Engineer: The target is a YCII-related domain-containing protein from Legionellales: MFIVQLTYLVPINEVNKYLQAHREFLDYHYKQGLLVASGPMKPPTGGIIIAATNDRAHLESVFKQDPYYLAEIAEYQFIEFTPVKHRNELKELIQKTEGKLC

The starting binder is an antibody Fv: VH: EVQLVQSGAEVKKPGESLKISCKGSGYSFTDYWLGWVRQMPGKGLEWMGDISLRSSRIYYSEKFKVQVTISADKSISTAYLQWSSLKASDTAMYYCARLNMKYYDSLDYWGQGTLVTVSS VL: DIVMTQTPLSLSVTPGQPASISCRSSQSLYDEEFGSFLHWYLQKPGQSPQLLIYEVSNRFEGVPDRFSGSGSGTDFTLKISRVEAEDVGVYYCMQSVQISLTFGQGTKVEIK

A model of the two together, with the target as the first chain:
Amino acid sequence: MFIVQLTYLVPINEVNKYLQAHREFLDYHYKQGLLVASGPMKPPTGGIIIAATNDRAHLESVFKQDPYYLAEIAEYQFIEFTPVKHRNELKELIQKTEGKLC
Amino acid sequence: EVQLVQSGAEVKKPGESLKISCKGSGYSFTDYWLGWVRQMPGKGLEWMGDISLRSSRIYYSEKFKVQVTISADKSISTAYLQWSSLKASDTAMYYCARLNMKYYDSLDYWGQGTLVTVSS
Amino acid sequence: DIVMTQTPLSLSVTPGQPASISCRSSQSLYDEEFGSFLHWYLQKPGQSPQLLIYEVSNRFEGVPDRFSGSGSGTDFTLKISRVEAEDVGVYYCMQSVQISLTFGQGTKVEIK
Repeated sequence: MFIVQLTYLVPINEVNKYLQAHREFLDYHYKQGLLVASGPMKPPTGGIIIAATNDRAHLESVFKQDPYYLAEIAEYQFIEFTPVKHRNELKELIQKTEGKLC
Repeated sequence: EVQLVQSGAEVKKPGESLKISCKGSGYSFTDYWLGWVRQMPGKGLEWMGDISLRSSRIYYSEKFKVQVTISADKSISTAYLQWSSLKASDTAMYYCARLNMKYYDSLDYWGQGTLVTVSS
Repeated sequence: DIVMTQTPLSLSVTPGQPASISCRSSQSLYDEEFGSFLHWYLQKPGQSPQLLIYEVSNRFEGVPDRFSGSGSGTDFTLKISRVEAEDVGVYYCMQSVQISLTFGQGTKVEIK
């Protein structure tokens, strides 16, 4: 699985101009089953997105279509991790993500 | 300790150029935006614009975008506000201030101000 | 631009008494993702402005707890529970929901 960490390069009031388009981009990838959860950091200097994939190259290519990326208002860090402990509700998602059921 | 130190007071004539400075210390200068705020004698506060010290992006107030130039020199942690041709109506106190996203784009630390007097 | 309107513009207070300053914006300062982008500043006589309260109700570091902020949408209030001599100055509200930052016209607080 991945944590995609966004760091804003512009004031929050400029980020807000792209927020609706960014949400629509995220909604599409939630529907595709790629994304698990996302939201702004606190304090709001960036955002966190949790992705259910082991394919770094594909994930990076997806986020090149993010309105925040296209507007050059955020930097992206892709942090891979293995969810060795998790709630039961996520068990099937994690098993599929780790590439054993694809 | 976060400090913004501005250049000294200026007395100028109409038509002269001017460049005032704001030097940051006690923090990572390139991690923040820096804004300029005007206060005319006996009046309130007016935002003029701000600059990213990381990306060199600049946002101007519509009122000021043709009147002033905002710039920075990262190597000396210094931002600038510049006029090519001063008017008497430019007589004011000018503050620099640090824009901080952690505080919801508020201006958290301010310089001491630079008084600019433009008179015949 | 968002217009910020403060009331009253001037306030004369007996030491130890409460004070209240109102700020109204011409449009909502609320964002569902990030909250409300309303801040308060104090400019003491002969000094630079200083951040007092950010995001409606959060006191900036070093600000005494007699200062409190409240409000939502377009209507916001700064309260001083007991005014002290050091609280004299001009208070400004400011919005940062838009790139074009705008301040209220200021409220001058004086001691009787």

Where do they meet?

Analyst: All structures and binding changes here come from computation, not experiment. Numbering is sequential along each chain; binder residues carry VH or VL, and unlabelled residues are the target's.

The site centres on the L9–P11 loop and the helix beginning at I12. VH W33 and VH M101 lie against the loop, while VH D105 and CDR-L3 meet the start of the helix. VL F34 sits among Y8, I12, N16, P40 and P44, and VL E33 pairs with R23.

Engineer: What does VH S52→Y + VL S96→L do?

Analyst: It is predicted to weaken binding greatly. In the parent, the best design so far, VH S52 in CDR-H2 has no stable contact, and the backbone of VL S96 in CDR-L3 hydrogen-bonds to N13. The edited Fv cannot be placed reliably, so crowding by the larger side chains is only a guess.

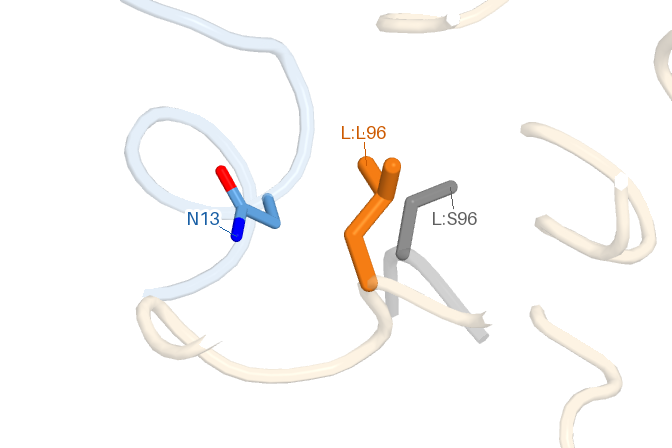
VL S96→L beside N13, with the old side chain gray, the new one orange and the target blue. Dashes in these pictures mark polar contacts in a single prediction; the discussion ignores those that don't recur across predictions.

Engineer: And VL F34→W, in CDR-L1?

Analyst: Predicted binding is essentially unchanged. Tryptophan touches Y8, I12, P40 and P44 as phenylalanine does, but misses N16. The larger ring finds no new partner, and the parent stays.

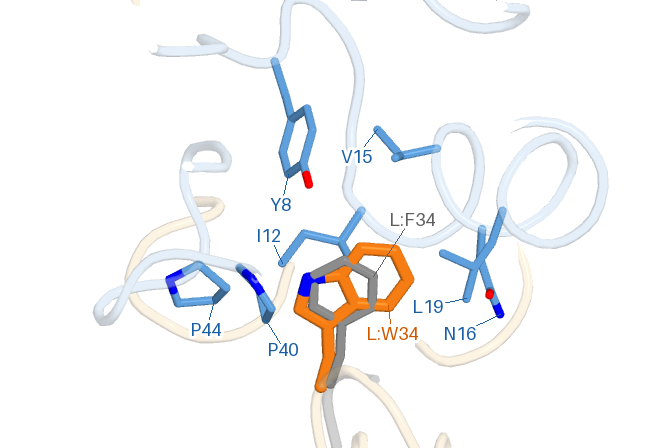
VL F34→W among Y8, I12, N16, P40 and P44.

Engineer: What about VH W33→L + VH M101→I, in CDR-H1 and CDR-H3?

Analyst: The pair comes out level in the prediction. Leucine keeps P11 but gives up V10 and tryptophan's hydrogen bond to the L9 backbone. Isoleucine adds V10, VH S52 takes over the L9 bond, and VH R57 forms a salt bridge with E14, so gains may offset losses.

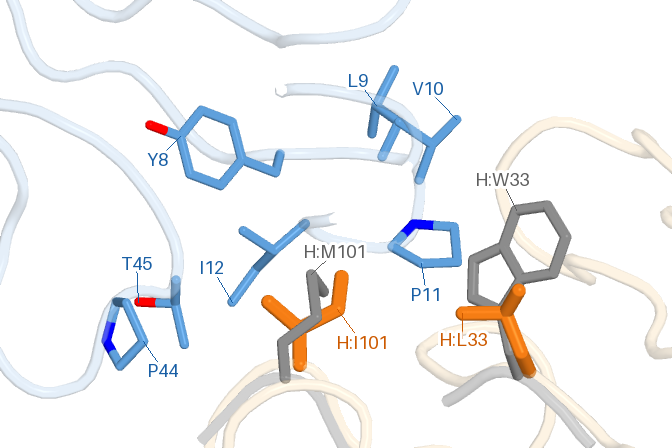
VH W33→L + VH M101→I around L9, V10, P11 and I12.

Engineer: How does VL E33→Q fare?

Analyst: Predicted affinity holds steady. Glutamine still rests against L19 and P40, and a hydrogen bond to R23 replaces the salt bridge. A neutral polar partner apparently serves that arginine about as well.

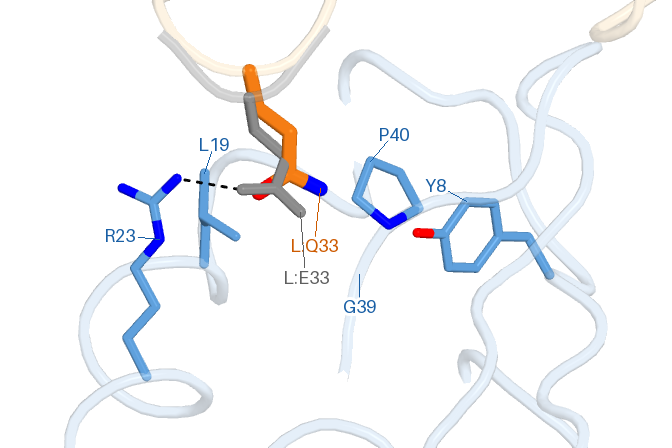
VL E33→Q near L19, R23 and P40.

Engineer: What comes of VH M101→I + VL D31→N?

Analyst: It is predicted to strengthen binding and becomes the parent. The branched isoleucine keeps methionine's contacts with P11 and I12 and adds Y8 and V10. In CDR-L1, asparagine hydrogen-bonds to N16, which aspartate only grazes. Either the fuller hydrophobic fit or the new bond could be responsible.

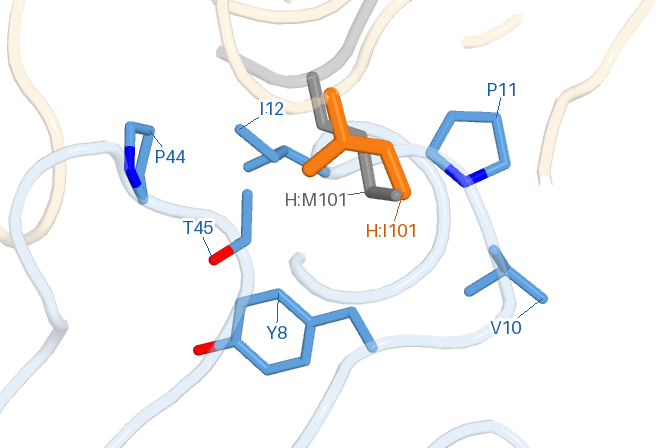
VH M101→I with Y8, V10, P11 and I12.

Engineer: And VL F34→W on this parent?

Analyst: Predicted affinity rises, and the edit is carried forward. Where phenylalanine touches Y8, I12, P40 and P44, tropyptophan trades the prolines for V15, N16 and L19 along the helix. It also hydrogen-bonds to Y8, which phenylalanine's ring cannot do. Since the same edit is neutral in the starting design, VH I101, VL N31 or both probably favor this placement.

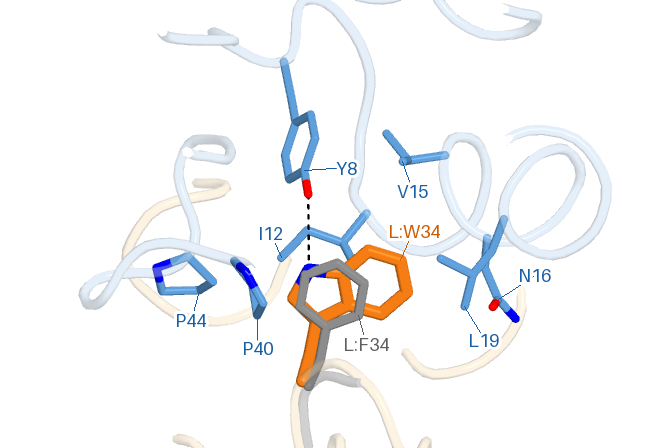
VL F34→W with Y8, I12, V15, N16 and L19.

Engineer: What about VL Q98→I + VL L101→R, in CDR-L3?

Analyst: Predicted binding stays about the same. VL position 98 bonds to N13 through its backbone, which isoleucine preserves. Arginine only brushes P11 and N13, much as leucine brushes N13, so neither side chain seems to contribute much.

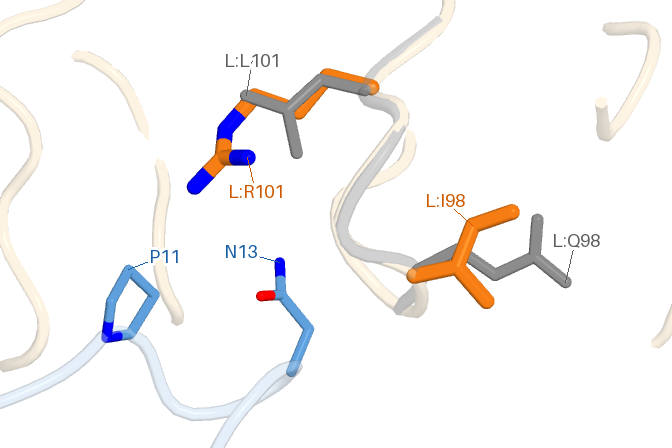
VL Q98→I + VL L101→R near P11 and N13.

Engineer: How does a trial of VH Y104→N + VL N31→S go?

Analyst: It underperforms badly in silico. Serine keeps the hydrogen bond to N16, but asparagine loses the CDR-H3 tyrosine's contact with P44. VL W34 also loses its bond to Y8. Aromatic rings sit well against proline, making the missing ring the likelier cause, though neither edit is tested alone.

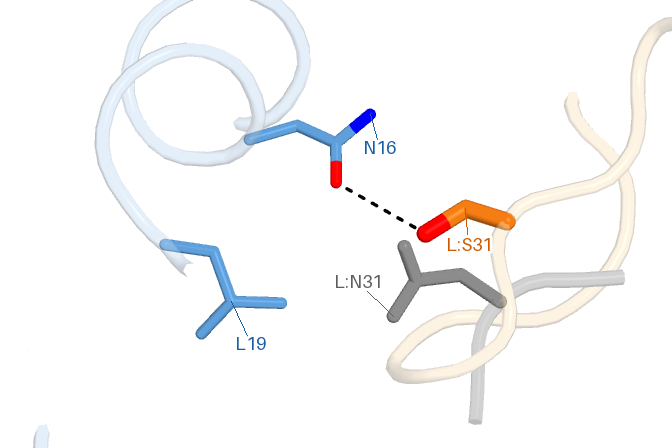
VL N31→S beside N16 and L19.

Engineer: And VH D105→M, in CDR-H3?

Analyst: Predicted affinity falls steeply. Aspartate hydrogen-bonds to the backbone of I12 and N13 and to the N13 side chain. Methionine still lies against P11 and I12 but makes none of those bonds. The first turn of a helix exposes backbone NH groups, so the carboxylate probably supplies a cap that hydrophobic contact cannot replace.

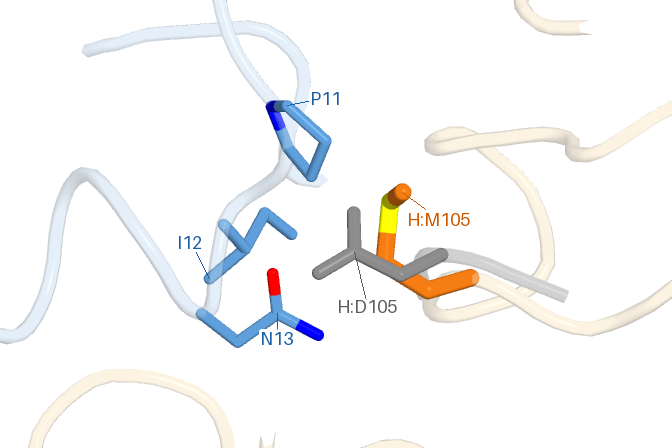
VH D105→M at P11, I12 and N13.

Engineer: What does VH K102→A do in the same loop?

Analyst: It ties with the parent in silico. Alanine keeps P43 and drops T45, while VH R57 gains a bond to the E72 backbone. Lysine's length and charge appear dispensable.

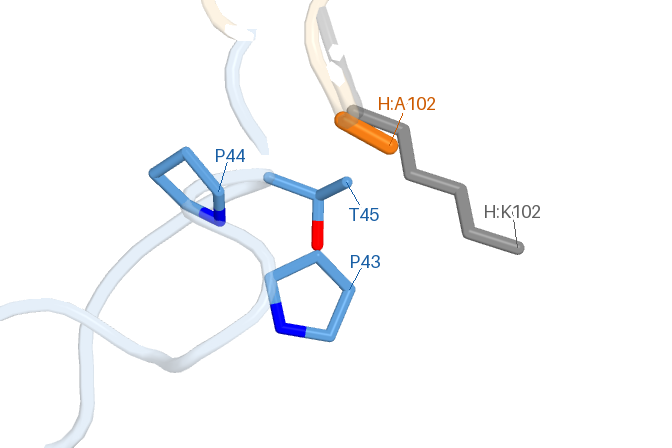
VH K102→A beside P43, P44 and T45.

Engineer: And VH K102→Y + VH Y104→I?

Analyst: That comes out far behind in the prediction. The new residues still reach P43 and P44 respectively, so their own contacts explain little. Elsewhere, VH I101 loses V10 and VL W34 loses its Y8 bond. Both trials replacing VH Y104 share those losses, suggesting that the tyrosine helps position its neighbors.

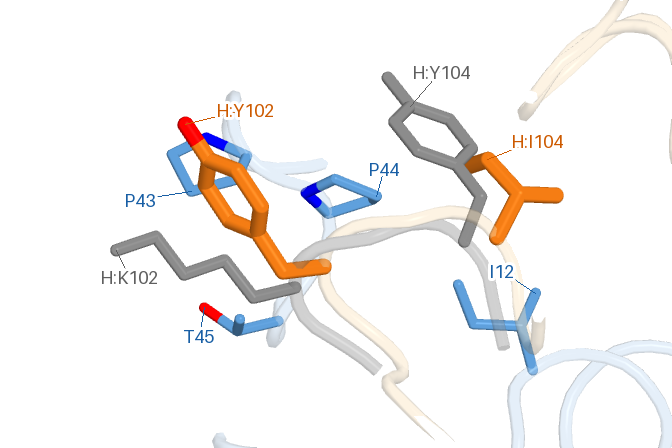
VH K102→Y + VH Y104→I with I12, P43, P44 and T45.

Engineer: What happens with VL L101→Y?

Analyst: Predicted binding is about unchanged. Tyrosine leans on N13 and hydrogen-bonds to it, where leucine hardly reaches. However, the backbones of VL S96 and VL Q98 let go of N13, so this looks like an even exchange.

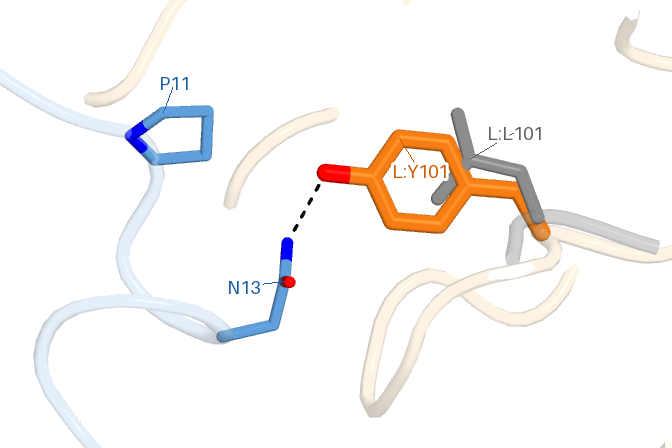
VL L101→Y near P11 and N13.

Engineer: How about VL W34→F + VL Q98→I?

Analyst: Predicted binding is reduced. Phenylalanine returns to P40 and P44, giving up V15, N16, L19 and the Y8 hydrogen bond. Isoleucine retains the backbone bond to N13. Reversing the earlier tryptophan gain probably accounts for the drop.

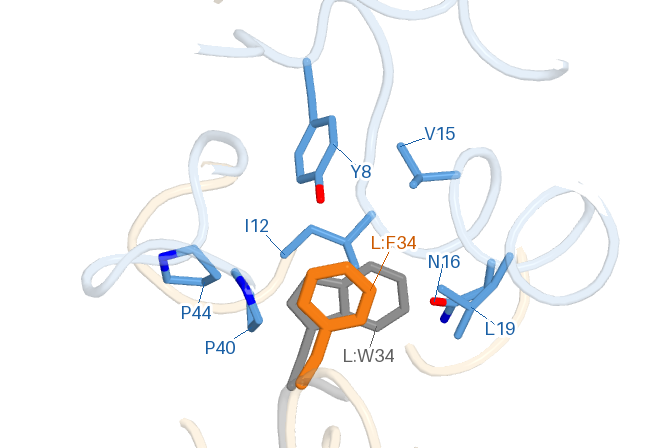
VL W34→F among Y8, V15, N16, L19, P40 and P44.

Engineer: And VH W33→L + VL W34→I?

Analyst: The pair underperforms the parent in silico. VL I34 reaches only P44, abandoning Y8 and the helix. VH L33 again loses L9 and V10, with VH S52 and VH R57 making new bonds as before. That compensation points to the lost VL ring as the main cost, without proving it.

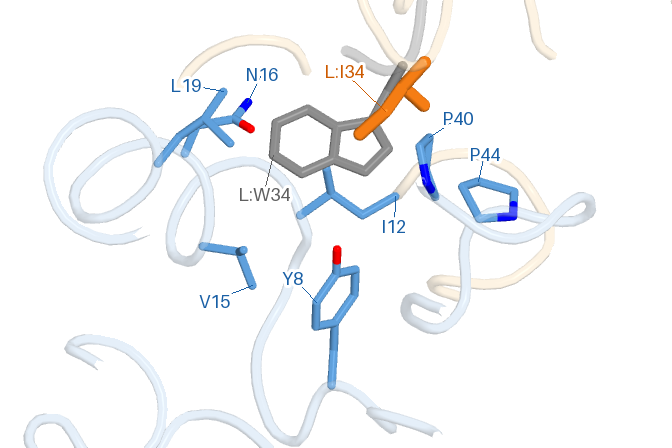
VL W34→I with Y8, I12, L19 and P44.

Engineer: What about VH D105→S + VL E33→Y?

Analyst: It is predicted to weaken binding sharply. Serine merely skims P11 and I12, without aspartate's hydrogen bonds. Tyrosine keeps L19 and P40 but, unlike glutamine, makes no bond to R23. Both losses may matter.

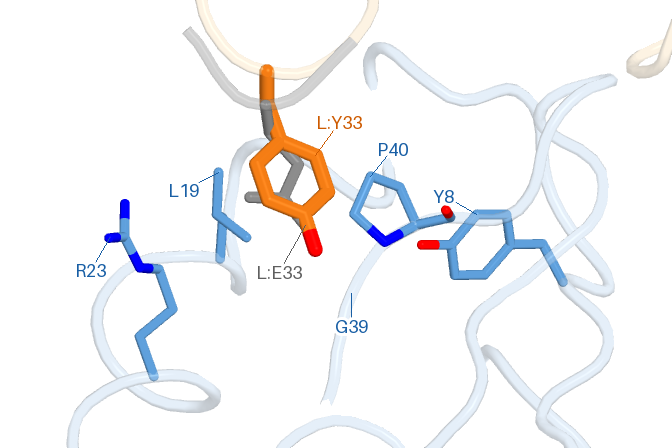
VL E33→Y near L19, R23 and P40.

Engineer: How does VH D105→A + VL V97→A compare?

Analyst: Predicted binding is greatly reduced. VL position 97 only grazes N13 with either residue. VH A105 has no side-chain group to cap the helix, and VH I101 slips off Y8 and I12, so the VH edit is the more plausible cause.

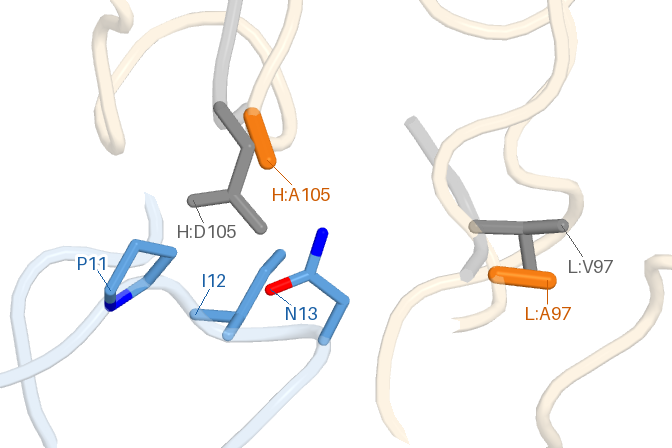
VH D105→A + VL V97→A at P11, I12 and N13.

Engineer: And VH D105→S + VL F37→L?

Analyst: Predicted affinity falls a long way. Leucine keeps the CDR-L1 phenylalanine's contact with I12. Serine here bonds to the I12 backbone and N13 side chain but misses the N13 backbone, and VL W34 loses its Y8 bond. A neutral hydroxyl seems a poor substitute for the carboxylate, although leucine may share the blame.

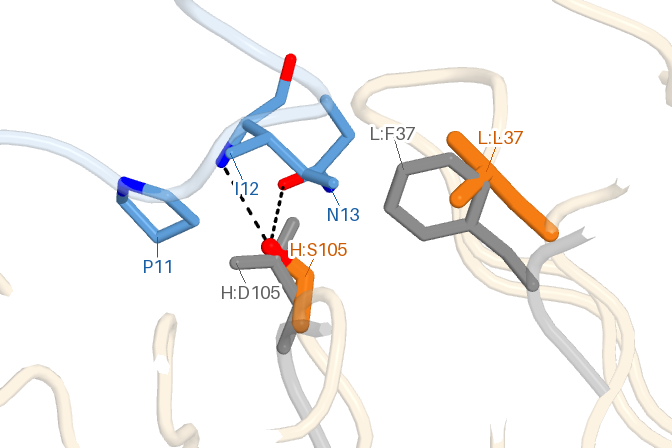
VH D105→S + VL F37→L around P11, I12 and N13.

Engineer: What does VL I99→K + VL S100→P do, in CDR-L3?

Analyst: It comes out ahead in the prediction, and both edits are kept. Isoleucine lies against the polar N13, E14 and K17; lysine instead hydrogen-bonds to N13 and forms a salt bridge with E14. The bonds from VH Y59 to E14 and VL Q98 to N13 disappear. Proline, like serine, has no lasting contact but may stiffen the loop, so the credit cannot be divided.

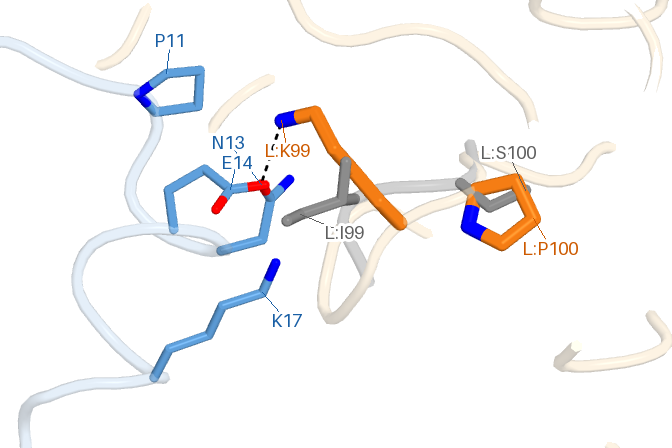
VL I99→K + VL S100→P with N13, E14 and K17.

Engineer: Which design is best overall?

Analyst: The one carrying VH M101→I + VL D31→N + VL F34→W + VL I99→K + VL S100→P, which far outperforms the start in silico and has a confidently modelled interface: VH: EVQLVQSGAEVKKPGESLKISCKGSGYSFTDYWLGWVRQMPGKGLEWMGDISLRSSRIYYSEKFKVQVTISADKSISTAYLQWSSLKASDTAMYYCARLNIKYYDSLDYWGQGTLVTVSS VL: DIVMTQTPLSLSVTPGQPASISCRSSQSLYNEEWGSFLHWYLQKPGQSPQLLIYEVSNRFEGVPDRFSGSGSGTDFTLKISRVEAEDVGVYYCMQSVQKPLTFGQGTKVEIK

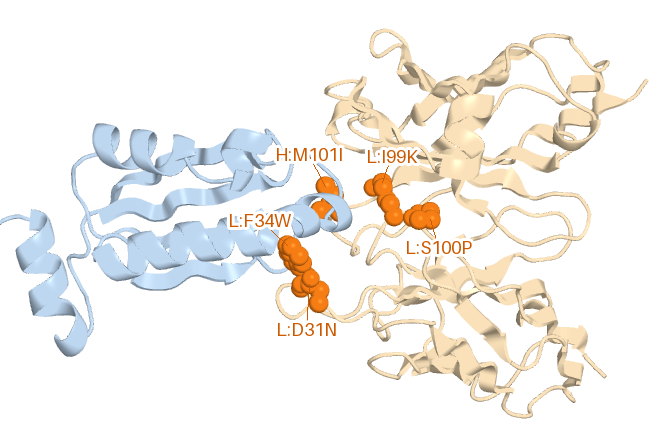
The whole final complex, with the target pale blue, the binder pale orange and side chains that differ from the start as orange spheres.

Engineer: So what does this target want from a binder?

Analyst: The predictions favor aspartate at VH 105 to cap the helix at I12 and N13, and tyrosine at VH 104 against P44. Around them, they favor tryptophan at VL 34, bonded to Y8 and lying along the helix, in combination with a branched hydrophobic residue at VH 101 and a hydrogen-bonding partner for N16 at VL 31. Lysine at VL 99, together with proline at VL 100, suits the polar patch around E14.

They tolerate alanine at VH 102, glutamine at VL 33 and varied side chains at VL 101. They argue against replacing VH D105 or VH Y104, shrinking VL W34, or putting bulky residues at VH 52 and VL 96 together.